The target is a DUF2442 domain-containing protein from Bacillota. Its binding site centres on a short strand and the helix that follows, bordered by a second helical region and by loops that include the N-terminal segment. The binder is a nanobody (VHH). None of these designs has been made or assayed, and all structures and binding effects are predictions.

Target sequence: MKSDNLDFFPEVFQAVAGKNFTVYAYMNDGQVRLYDMKPVIKRGGVFKVLENENIFREKLTVLNNSIAWDLSGDRDESRCIDIDPFQVFHSPIVNDFPEDAPDAE

Starting nanobody: DVQLVESGGGLVQAGGSLRLSCAASGFTFSDYNMYWGRQAPGKGREWVSGIFDDGKFTAYASSVKGRFTISRDNAKNTLYLQMNNLKPEDTALYYCARQEQPGSARLYWGQGTQVTVSS

Predicted complex (target, then binder):
């Protein structure tokens, strides 16, 4: 890991949907974390649409180094729903994650 | 009329300390994770530190860890950055930031306060 500049900012570079509205987040510290979206969805607002499990699974991607949902399908960062990677960084590190992340490309 | 107003910057000699404040208004401060970022001359804006809405989890860029302490006082709607053992490399415009919405990766930034560390 780098030691003496501002290059450690929590970032997600891959995201894979898990069971029950969870996301496996592959992060820039080399760890995979399991983020629970249920509290965020329950809060509502822009996240309410994600209570639809098909949207949750099918639109999940990574944009701007964050877990995101590309609702418009054009990968426009200004039109996506995204999750603060700092929140994701606090989530439990897991070892039972999928080996191949299908949304990496 | 969301406002974030930073203060406490200034000129300080290397090895010195400063405490930055960010006064928040126009929103429920305790609902939001808060951040400090900085921008050195000729460089992009960089993340420095973050703190959860309840104050119970903090994180720091490796270059400031052990020297800087983020804190918040939700009763006073104020975010703080205590900066100790300042180095010339810490010279930058320091910004307070809030999530655009709770949970969102996009940030709403203040206007900044200048910190200049002389050798």
């Amino acid at each position: 890991m780098k030691s003496d500049n501002l290059d450690f900012f929590p970032e997600v570079f891959q995201a894979v949907a898990g069971k029950n509205f969870t996301v496996y987040a592959y992060m820039n510290d080399g760890q995979v974390r399991l983020y629970d979206m249920k509290p965020v969805i329950k809060r509502g607002g822009v996240f309410k649409v994600l209570e639809n499990e098909n949207i949750f699974r099918e639109k999940l991607t990574v944009l701007n180094n964050s877990i995101a949902w590309d609702l418009s399908g054009d990968r426009d960062e200004s039109r996506c729903i995204d999750i603060d990677p700092f929140q994701v960084f606090h989530s439990p590190i897991v070892n039972d994650f999928p080996e191949d992340a299908p949304d990496a490309e | 009329d969301v406002q974030l107003v930073e203060s406490g910057g200034g000129l300080v000699q290397a090895g010195g300390s400063l405490r930055l404040s960010c006064a928040a208004s126009g929103f429920t401060f305790s609902d939001y994770n808060m951040y400090w970022g900085r921008q050195a001359p000729g460089k992009g804006r960089e993340w420095v530190s973050g703190i959860f809405d309840d104050g119970k989890f903090t994180a720091y860029a490796s270059s400031v860890k052990g020297r800087f302490t983020i804190s918040r006082d939700n009763a006073k709607n104020t975010l703080y950055l205590q900066m100790n053992n300042l180095k010339p490399e810490d010279t930058a415009l320091y910004y307070c930031a809030r999530q655009e919405q709770p949970g969102s990766a996009r940030l709403y930034w203040g206007q900044g306060t200048q910190v200049t560390v002389s050798s």

Numbering is sequential along each chain and follows no antibody scheme. At the outset, binder Phe52, Phe57 and Ala59 in CDR2 gather around target Phe86. Binder Tyr35, Gln99 and Gly103 hydrogen-bond to target Asp84, and binder Arg106 forms a salt bridge with target Asp82. Each variant is built on, and compared with, the best design so far, termed the incumbent.

## Variant 1: p.Asp53Trp

The CDR2 mutation p.Asp53Trp comes out ahead in the prediction and is carried forward. Neither the small, acidic aspartate nor the large, aromatic tryptophan touches the target consistently, so the contacts do not explain the gain.

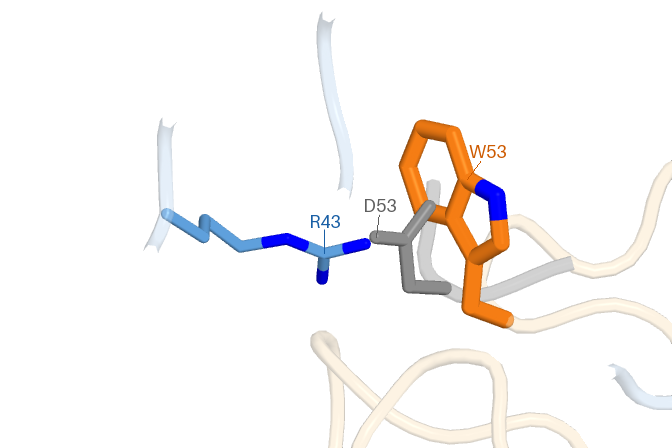
Binder mutation p.Asp53Trp beside target Arg43, with the old side chain in gray, the new one in orange and the target in blue. These views use one predicted model apiece and draw its polar contacts as dashes; the discussion ignores those that don't recur across predictions.

## Variant 2: p.Thr58Leu

With p.Thr58Leu in CDR2, predicted affinity is essentially unchanged, and the incumbent stays. Threonine only grazes the target, whereas leucine lies against target Asn5 and makes backbone hydrogen bonds with target Asp4 and Leu6. Binder Pro102 also gains contact with target Arg43. The target's N-terminal segment may be too flexible for added contacts there to count for much.

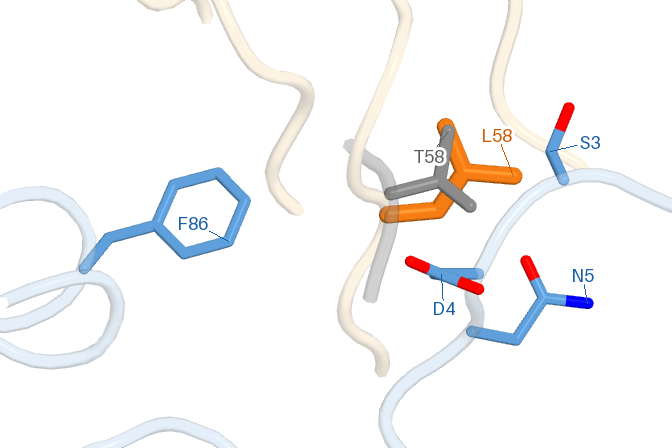
Mutation p.Thr58Leu with target Ser3, Asp4, Asn5 and Phe86.

## Variant 3: p.Tyr35Pro

The CDR1 mutation p.Tyr35Pro is expected to hurt severely and is discarded. Tyrosine rests against target Phe9 and Phe86 while hydrogen-bonding to target Asp84, but the variant cannot be placed reliably on the target. Proline has neither an aromatic ring nor a hydroxyl, and it may also distort the nanobody's backbone.

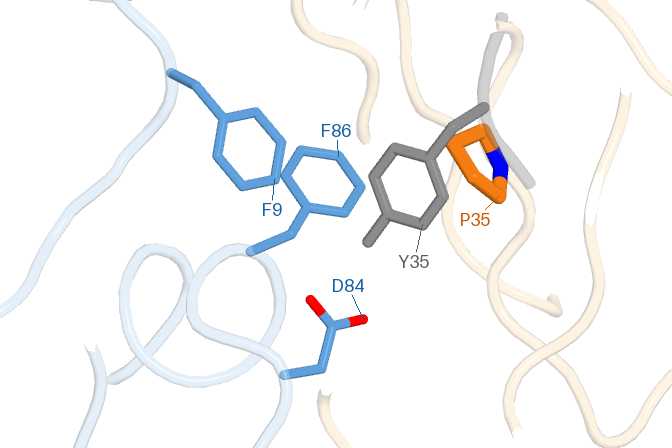
Mutation p.Tyr35Pro with target Phe9, Asp84 and Phe86.

## Variant 4: p.Phe52Leu and p.Lys56Asp

Combining p.Phe52Leu and p.Lys56Asp in CDR2 makes the nanobody less likely to bind, by the model, and the pair is set aside. Leucine keeps the phenylalanine's contacts with target Phe86 and His90 but loses target Gln87. Binder position 56 trades a glancing contact with target Asp4 for one with target Lys2. Binder Trp47 and Tyr60 also disengage from target Phe8. Thinner coverage of the helix is a plausible cause, although the mutations are not tested separately.

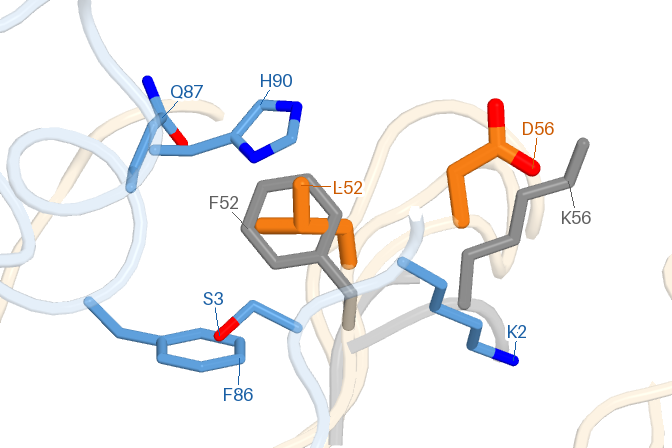
Mutations p.Phe52Leu and p.Lys56Asp with target Lys2, Phe86, Gln87 and His90.

## Variant 5: p.Leu107Asn

Predicted affinity decreases sharply with p.Leu107Asn in CDR3, so leucine stays. It has no persistent target contact, yet the variant yields no dependable complex. The contacts offer no explanation, though leucine may support the shape of CDR3 in a way that polar asparagine cannot.

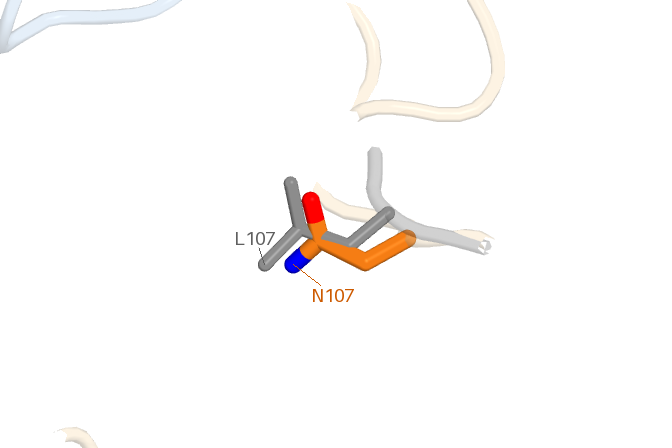
Mutation p.Leu107Asn overlaid on the incumbent's pose, with no target residue near enough to draw.

## Variant 6: p.Asn33Tyr

The CDR1 mutation p.Asn33Tyr comes out level in the prediction and is not adopted. Asparagine's hydrogen bond to target Asp84 gives way to tyrosine packing against target Phe86 and Gln87. Binder Pro102 gains contact with target Arg43, while binder Phe52 and Tyr60 lose target Gln87 and Phe8, respectively. The gains and losses appear to cancel.

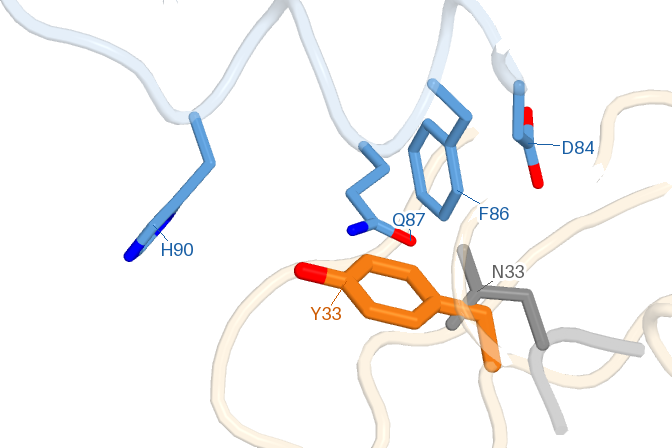
Mutation p.Asn33Tyr with target Asp84, Phe86, Gln87 and His90.

## Variant 7: p.Phe57Leu and p.Ser104Tyr

Together, p.Phe57Leu in CDR2 and p.Ser104Tyr in CDR3 are expected to hurt greatly, and both are dropped. In the incumbent, binder Phe57 leans on target Asp4, Phe86 and His90, while binder Ser104 skims target Asp82 to Asp84. The variant's placement is uncertain. Lost aromatic surface, crowding by the tyrosine, or both could be responsible.

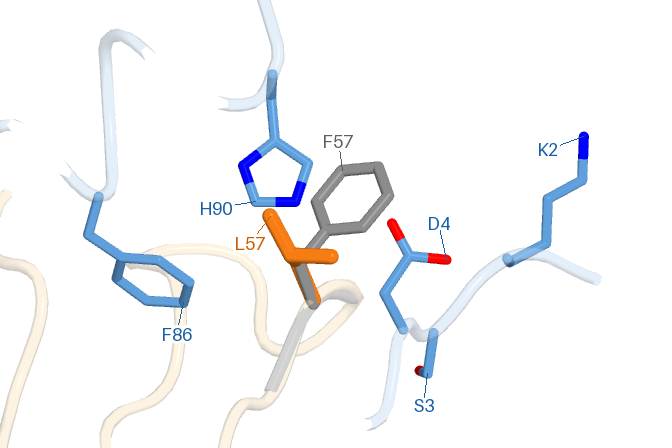
Mutation p.Phe57Leu overlaid on the incumbent's pose, with target Asp4, Phe86 and His90.

## Variant 8: p.Tyr35His

The variant carrying p.Tyr35His comes out behind in the prediction, leaving the incumbent in place. Histidine preserves the hydrogen bond to target Asp84 and the contact with target Phe86, but no longer reaches target Phe9. Binder Trp47 and Tyr60 also lose contacts with the target's N-terminal segment. New polar links, from binder Asp31 to target Arg43 and binder Asn33 to target Gln87, do not compensate. The smaller ring seems to fill only part of tyrosine's role.

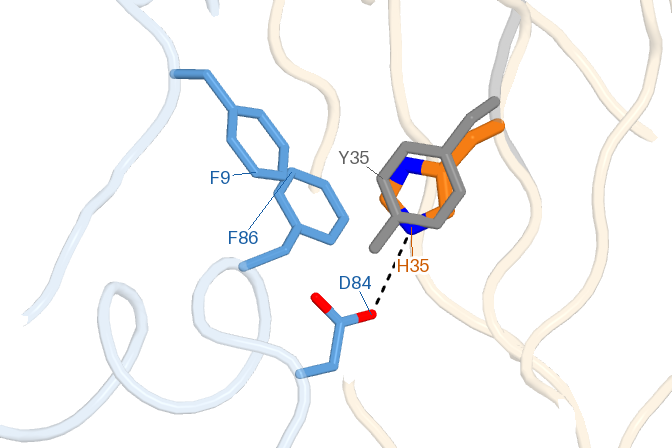
Mutation p.Tyr35His with target Phe9, Asp84 and Phe86.

## Variant 9: p.Tyr35Leu and p.Ala59Arg

With p.Tyr35Leu in CDR1 and p.Ala59Arg in CDR2, the nanobody is far less likely to bind, by the model, and neither is kept. No trustworthy binding arrangement emerges. Leucine cannot supply tyrosine's hydrogen bond to target Asp84, and arginine brings bulk and charge to where alanine meets the nonpolar target residues Leu6 and Phe86. Either change could account for the result.

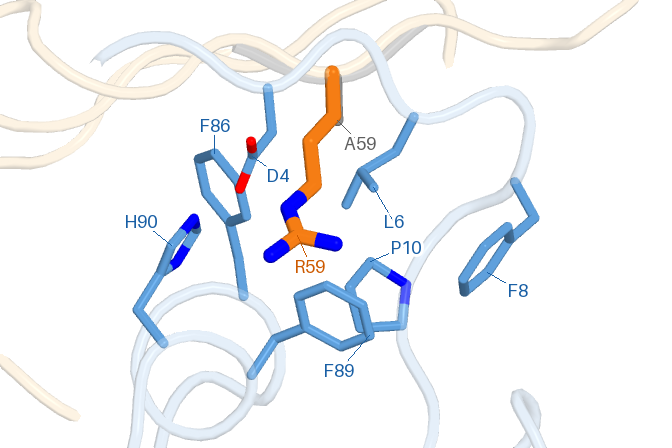
Mutation p.Ala59Arg overlaid on the incumbent's pose, with target Leu6, Phe8, Phe86 and Phe89.

## Variant 10: p.Ala105Arg

Predicted affinity increases greatly with p.Ala105Arg in CDR3, and this variant becomes the incumbent. Alanine contacts target Asp82 and Ile83, with a backbone hydrogen bond to the former. Arginine holds on to these residues and extends across target Asn64, Asp84 and Pro85. It also hydrogen-bonds to target Ser66 and the backbone of target Asn64. Its long aliphatic stem and polar tip probably suit a surface that alanine is too short to reach.

Elsewhere, target Arg43 gains a salt bridge with binder Asp31 and packing from binder Pro102, while binder Tyr35 and Tyr60 release target Phe9 and Phe8, respectively.

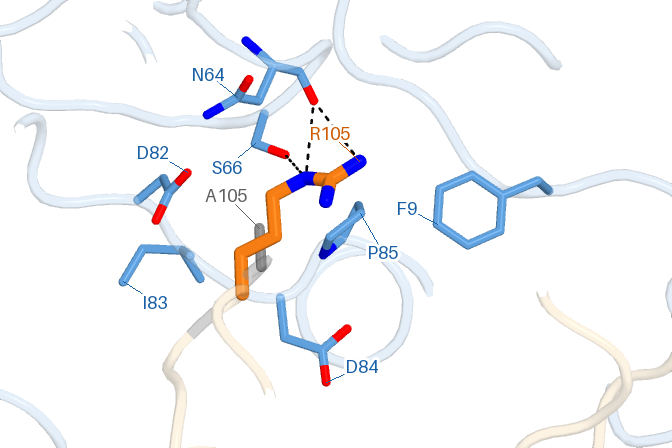
Mutation p.Ala105Arg with target Asn64, Ser66 and Asp82 to Pro85.

## Variant 11: p.Arg105Leu

The mutation p.Arg105Leu comes out far behind in the prediction, so arginine is retained. Leucine still lies along target Asp82 to Pro85 and keeps the backbone bond to target Asp82, but loses the contacts with target Asn64 and Ser66. Packing alone thus seems insufficient. Arginine's advantage probably lies in its reach, its hydrogen-bond donors and its positive charge beside an acidic stretch.

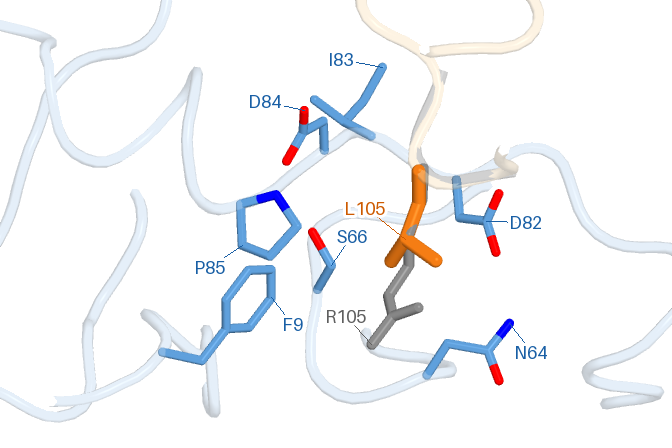
Mutation p.Arg105Leu with target Asn64, Ser66 and Asp82 to Pro85.

## Variant 12: p.Gly103Arg and p.Arg105Phe

The CDR3 pair p.Gly103Arg and p.Arg105Phe is expected to hurt badly and is rejected. The complex cannot be modelled with confidence. Phenylalanine lacks the donors that binder Arg105 offers target Asn64 and Ser66, and a large side chain replacing binder Gly103 may disturb its backbone bond with target Asp84. Their separate effects are unknown.

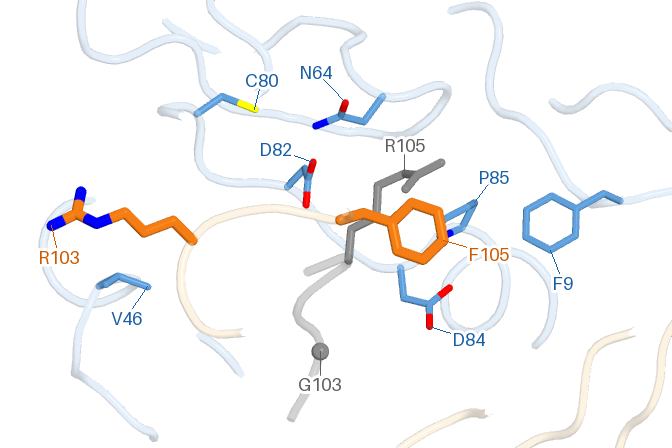
Mutations p.Gly103Arg and p.Arg105Phe with target Val46, Asn64, Asp82 and Asp84.

## Variant 13: p.Pro102Ser

For p.Pro102Ser in CDR3, predicted affinity decreases steeply, and proline remains. Proline sits against target Arg43, whereas serine only brushes that residue and target Phe47. The neighbouring binder Gln101 also loses its contact with target Phe47. Proline probably both supplies a packing surface and stiffens the loop.

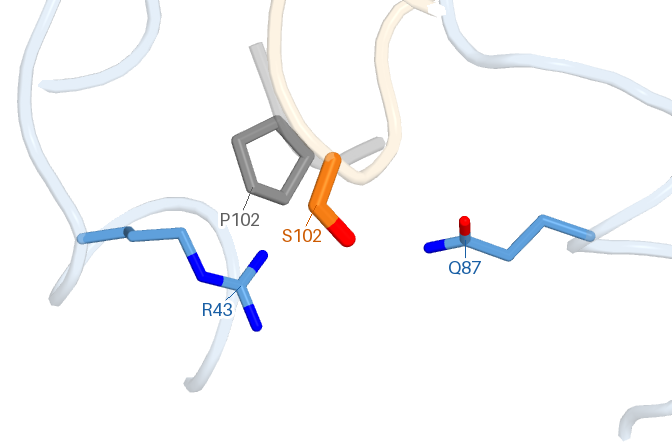
Mutation p.Pro102Ser with target Arg43 and Gln87.

## Variant 14: p.Asp31Ala

The CDR1 mutation p.Asp31Ala leaves the nanobody less likely to bind, by the model, and is not kept. Aspartate forms a salt bridge with target Arg43, while alanine makes no lasting contact. Binder Arg105 also loses its bond to target Ser66, although binder Phe57 picks up target Asp4. Loss of the charge pair is the simplest explanation.

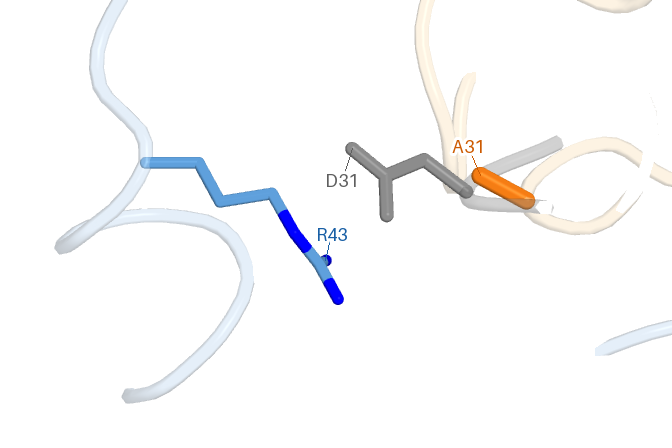
Mutation p.Asp31Ala with target Arg43.

## Variant 15: p.Phe52Leu and p.Arg105Ser

The combination of p.Phe52Leu and p.Arg105Ser comes out far behind in the prediction, and the incumbent stands. The variant finds no well-defined position on the target. Serine is probably too short to span target Asn64 and Pro85 as arginine does, and leucine offers the target helix less surface than phenylalanine. The loss cannot be divided between them.

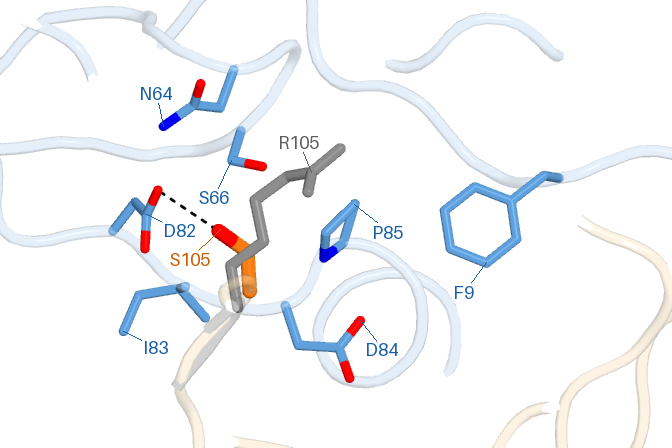
Mutation p.Arg105Ser with target Asn64, Ser66 and Asp82 to Pro85.

## Variant 16: p.Gly50Val

The CDR2 mutation p.Gly50Val is expected to help and joins the incumbent. Glycine scarcely reaches target Phe86, whereas valine presses against it, plausibly filling a gap beside the nonpolar ring. Binder Trp47 now meets the same residue, and binder Asn33 gains a hydrogen bond to target Gln87. Binder Arg105 loses its bond to target Ser66 and its packing against target Asp84, which suggests that neither is essential.

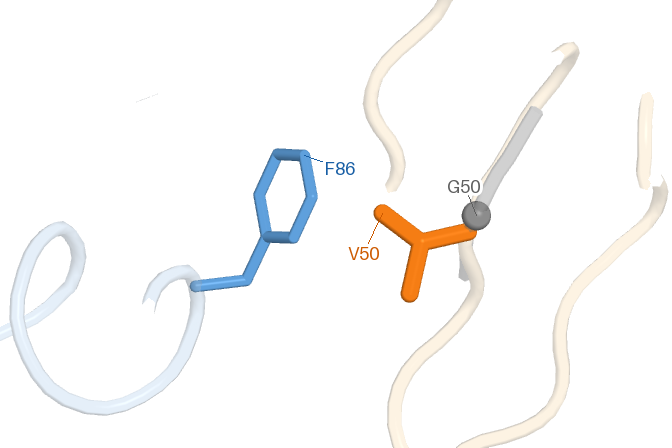
Mutation p.Gly50Val with target Phe86.

## Variant 17: p.Phe52Gln

With p.Phe52Gln in CDR2, the nanobody is much less likely to bind, by the model, so phenylalanine stays. Its ring covers target Phe86, Gln87 and His90, while glutamine keeps only a faint contact with the histidine. Binder Asn33 also loses its bond to target Gln87. A flexible polar side chain appears to be a poor substitute for a broad ring on this helix face.

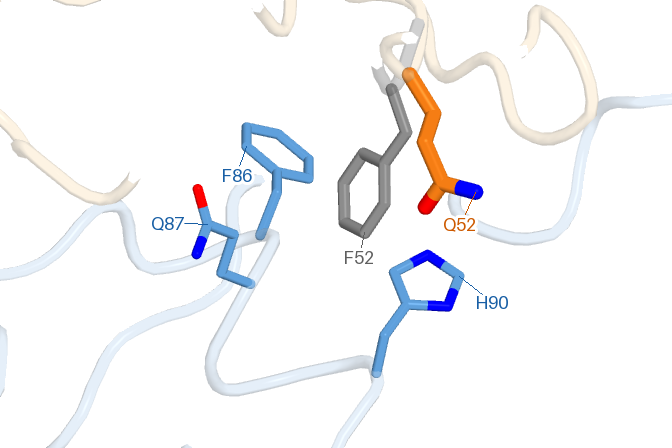
Mutation p.Phe52Gln with target Phe86, Gln87 and His90.

## Variant 18: p.Asn33Leu and p.Lys56Asp

Predicted affinity increases with p.Asn33Leu in CDR1 and p.Lys56Asp in CDR2, and both are kept. Leucine exchanges asparagine's hydrogen bonds to target Asp84 and Gln87 for packing against the latter, which binder Trp53 now also touches. Binder Asp56 pairs its backbone with that of target Lys2, where the original lysine had no stable partner. Neither mutation can be credited alone, since p.Asn33Leu appears only here and p.Lys56Asp otherwise only with p.Phe52Leu.

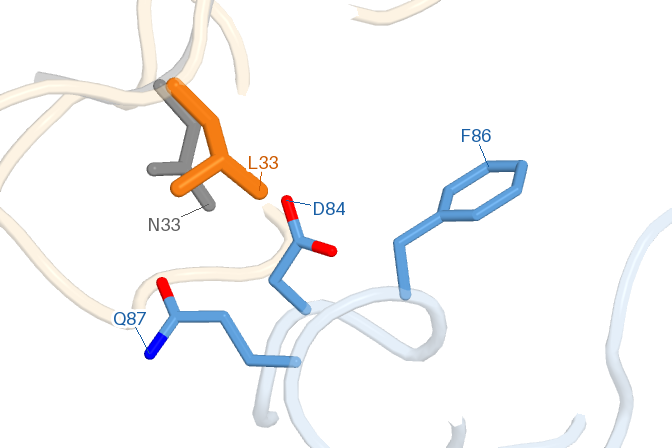
Mutation p.Asn33Leu with target Asp84, Phe86 and Gln87.

## The final design and the target's preferences

Variant 18 is the best design overall. It carries p.Asn33Leu, p.Gly50Val, p.Asp53Trp, p.Lys56Asp and p.Ala105Arg, and comes out far ahead of the starting nanobody in the prediction, with a confidently modelled interface.

Final nanobody: DVQLVESGGGLVQAGGSLRLSCAASGFTFSDYLMYWGRQAPGKGREWVSVIFWDGDFTAYASSVKGRFTISRDNAKNTLYLQMNNLKPEDTALYYCARQEQPGSRRLYWGQGTQVTVSS

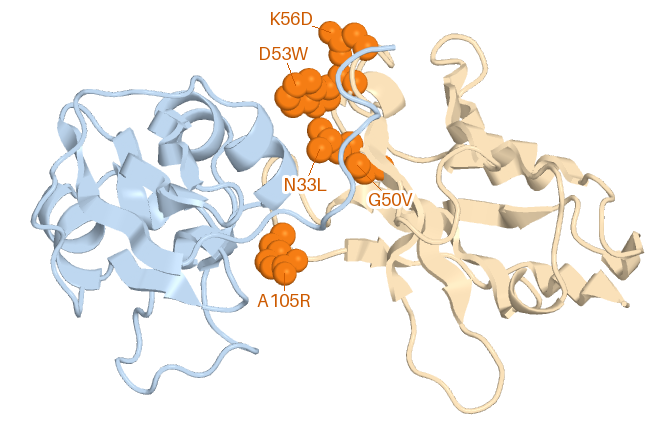
The final complex, with the target in pale blue, the binder in pale orange and the side chains that differ from the start as orange spheres.

The predictions favor a binder that pairs polar contacts along the target's acidic stretch with nonpolar cover over the adjoining helix. In CDR3, they favor arginine at position 105, reaching from target Asp82 to target Asn64, and proline at 102 against target Arg43, which also pairs with an aspartate at binder position 31. Binder Gln99 and Gly103 hydrogen-bond to target Asp84 and Gln87, and binder Arg106 forms a salt bridge with target Asp82, although no variant isolates their contributions.

Around target Phe86, the preferred binder residues are tyrosine at 35, which also bonds to target Asp84, a compact nonpolar valine at 50, and an aromatic phenylalanine at 52. Tryptophan at 53 is favored for reasons that remain unclear, and leucine at 33 with aspartate at 56 is supported only as a pair.

The predictions argue against replacing binder Tyr35 or Pro102, removing the charge at 31, placing a short or purely nonpolar side chain at 105, or putting a polar amide at 52 or 107. Position 107 makes no steady contact with the target, a reminder that such residues are not necessarily free to change.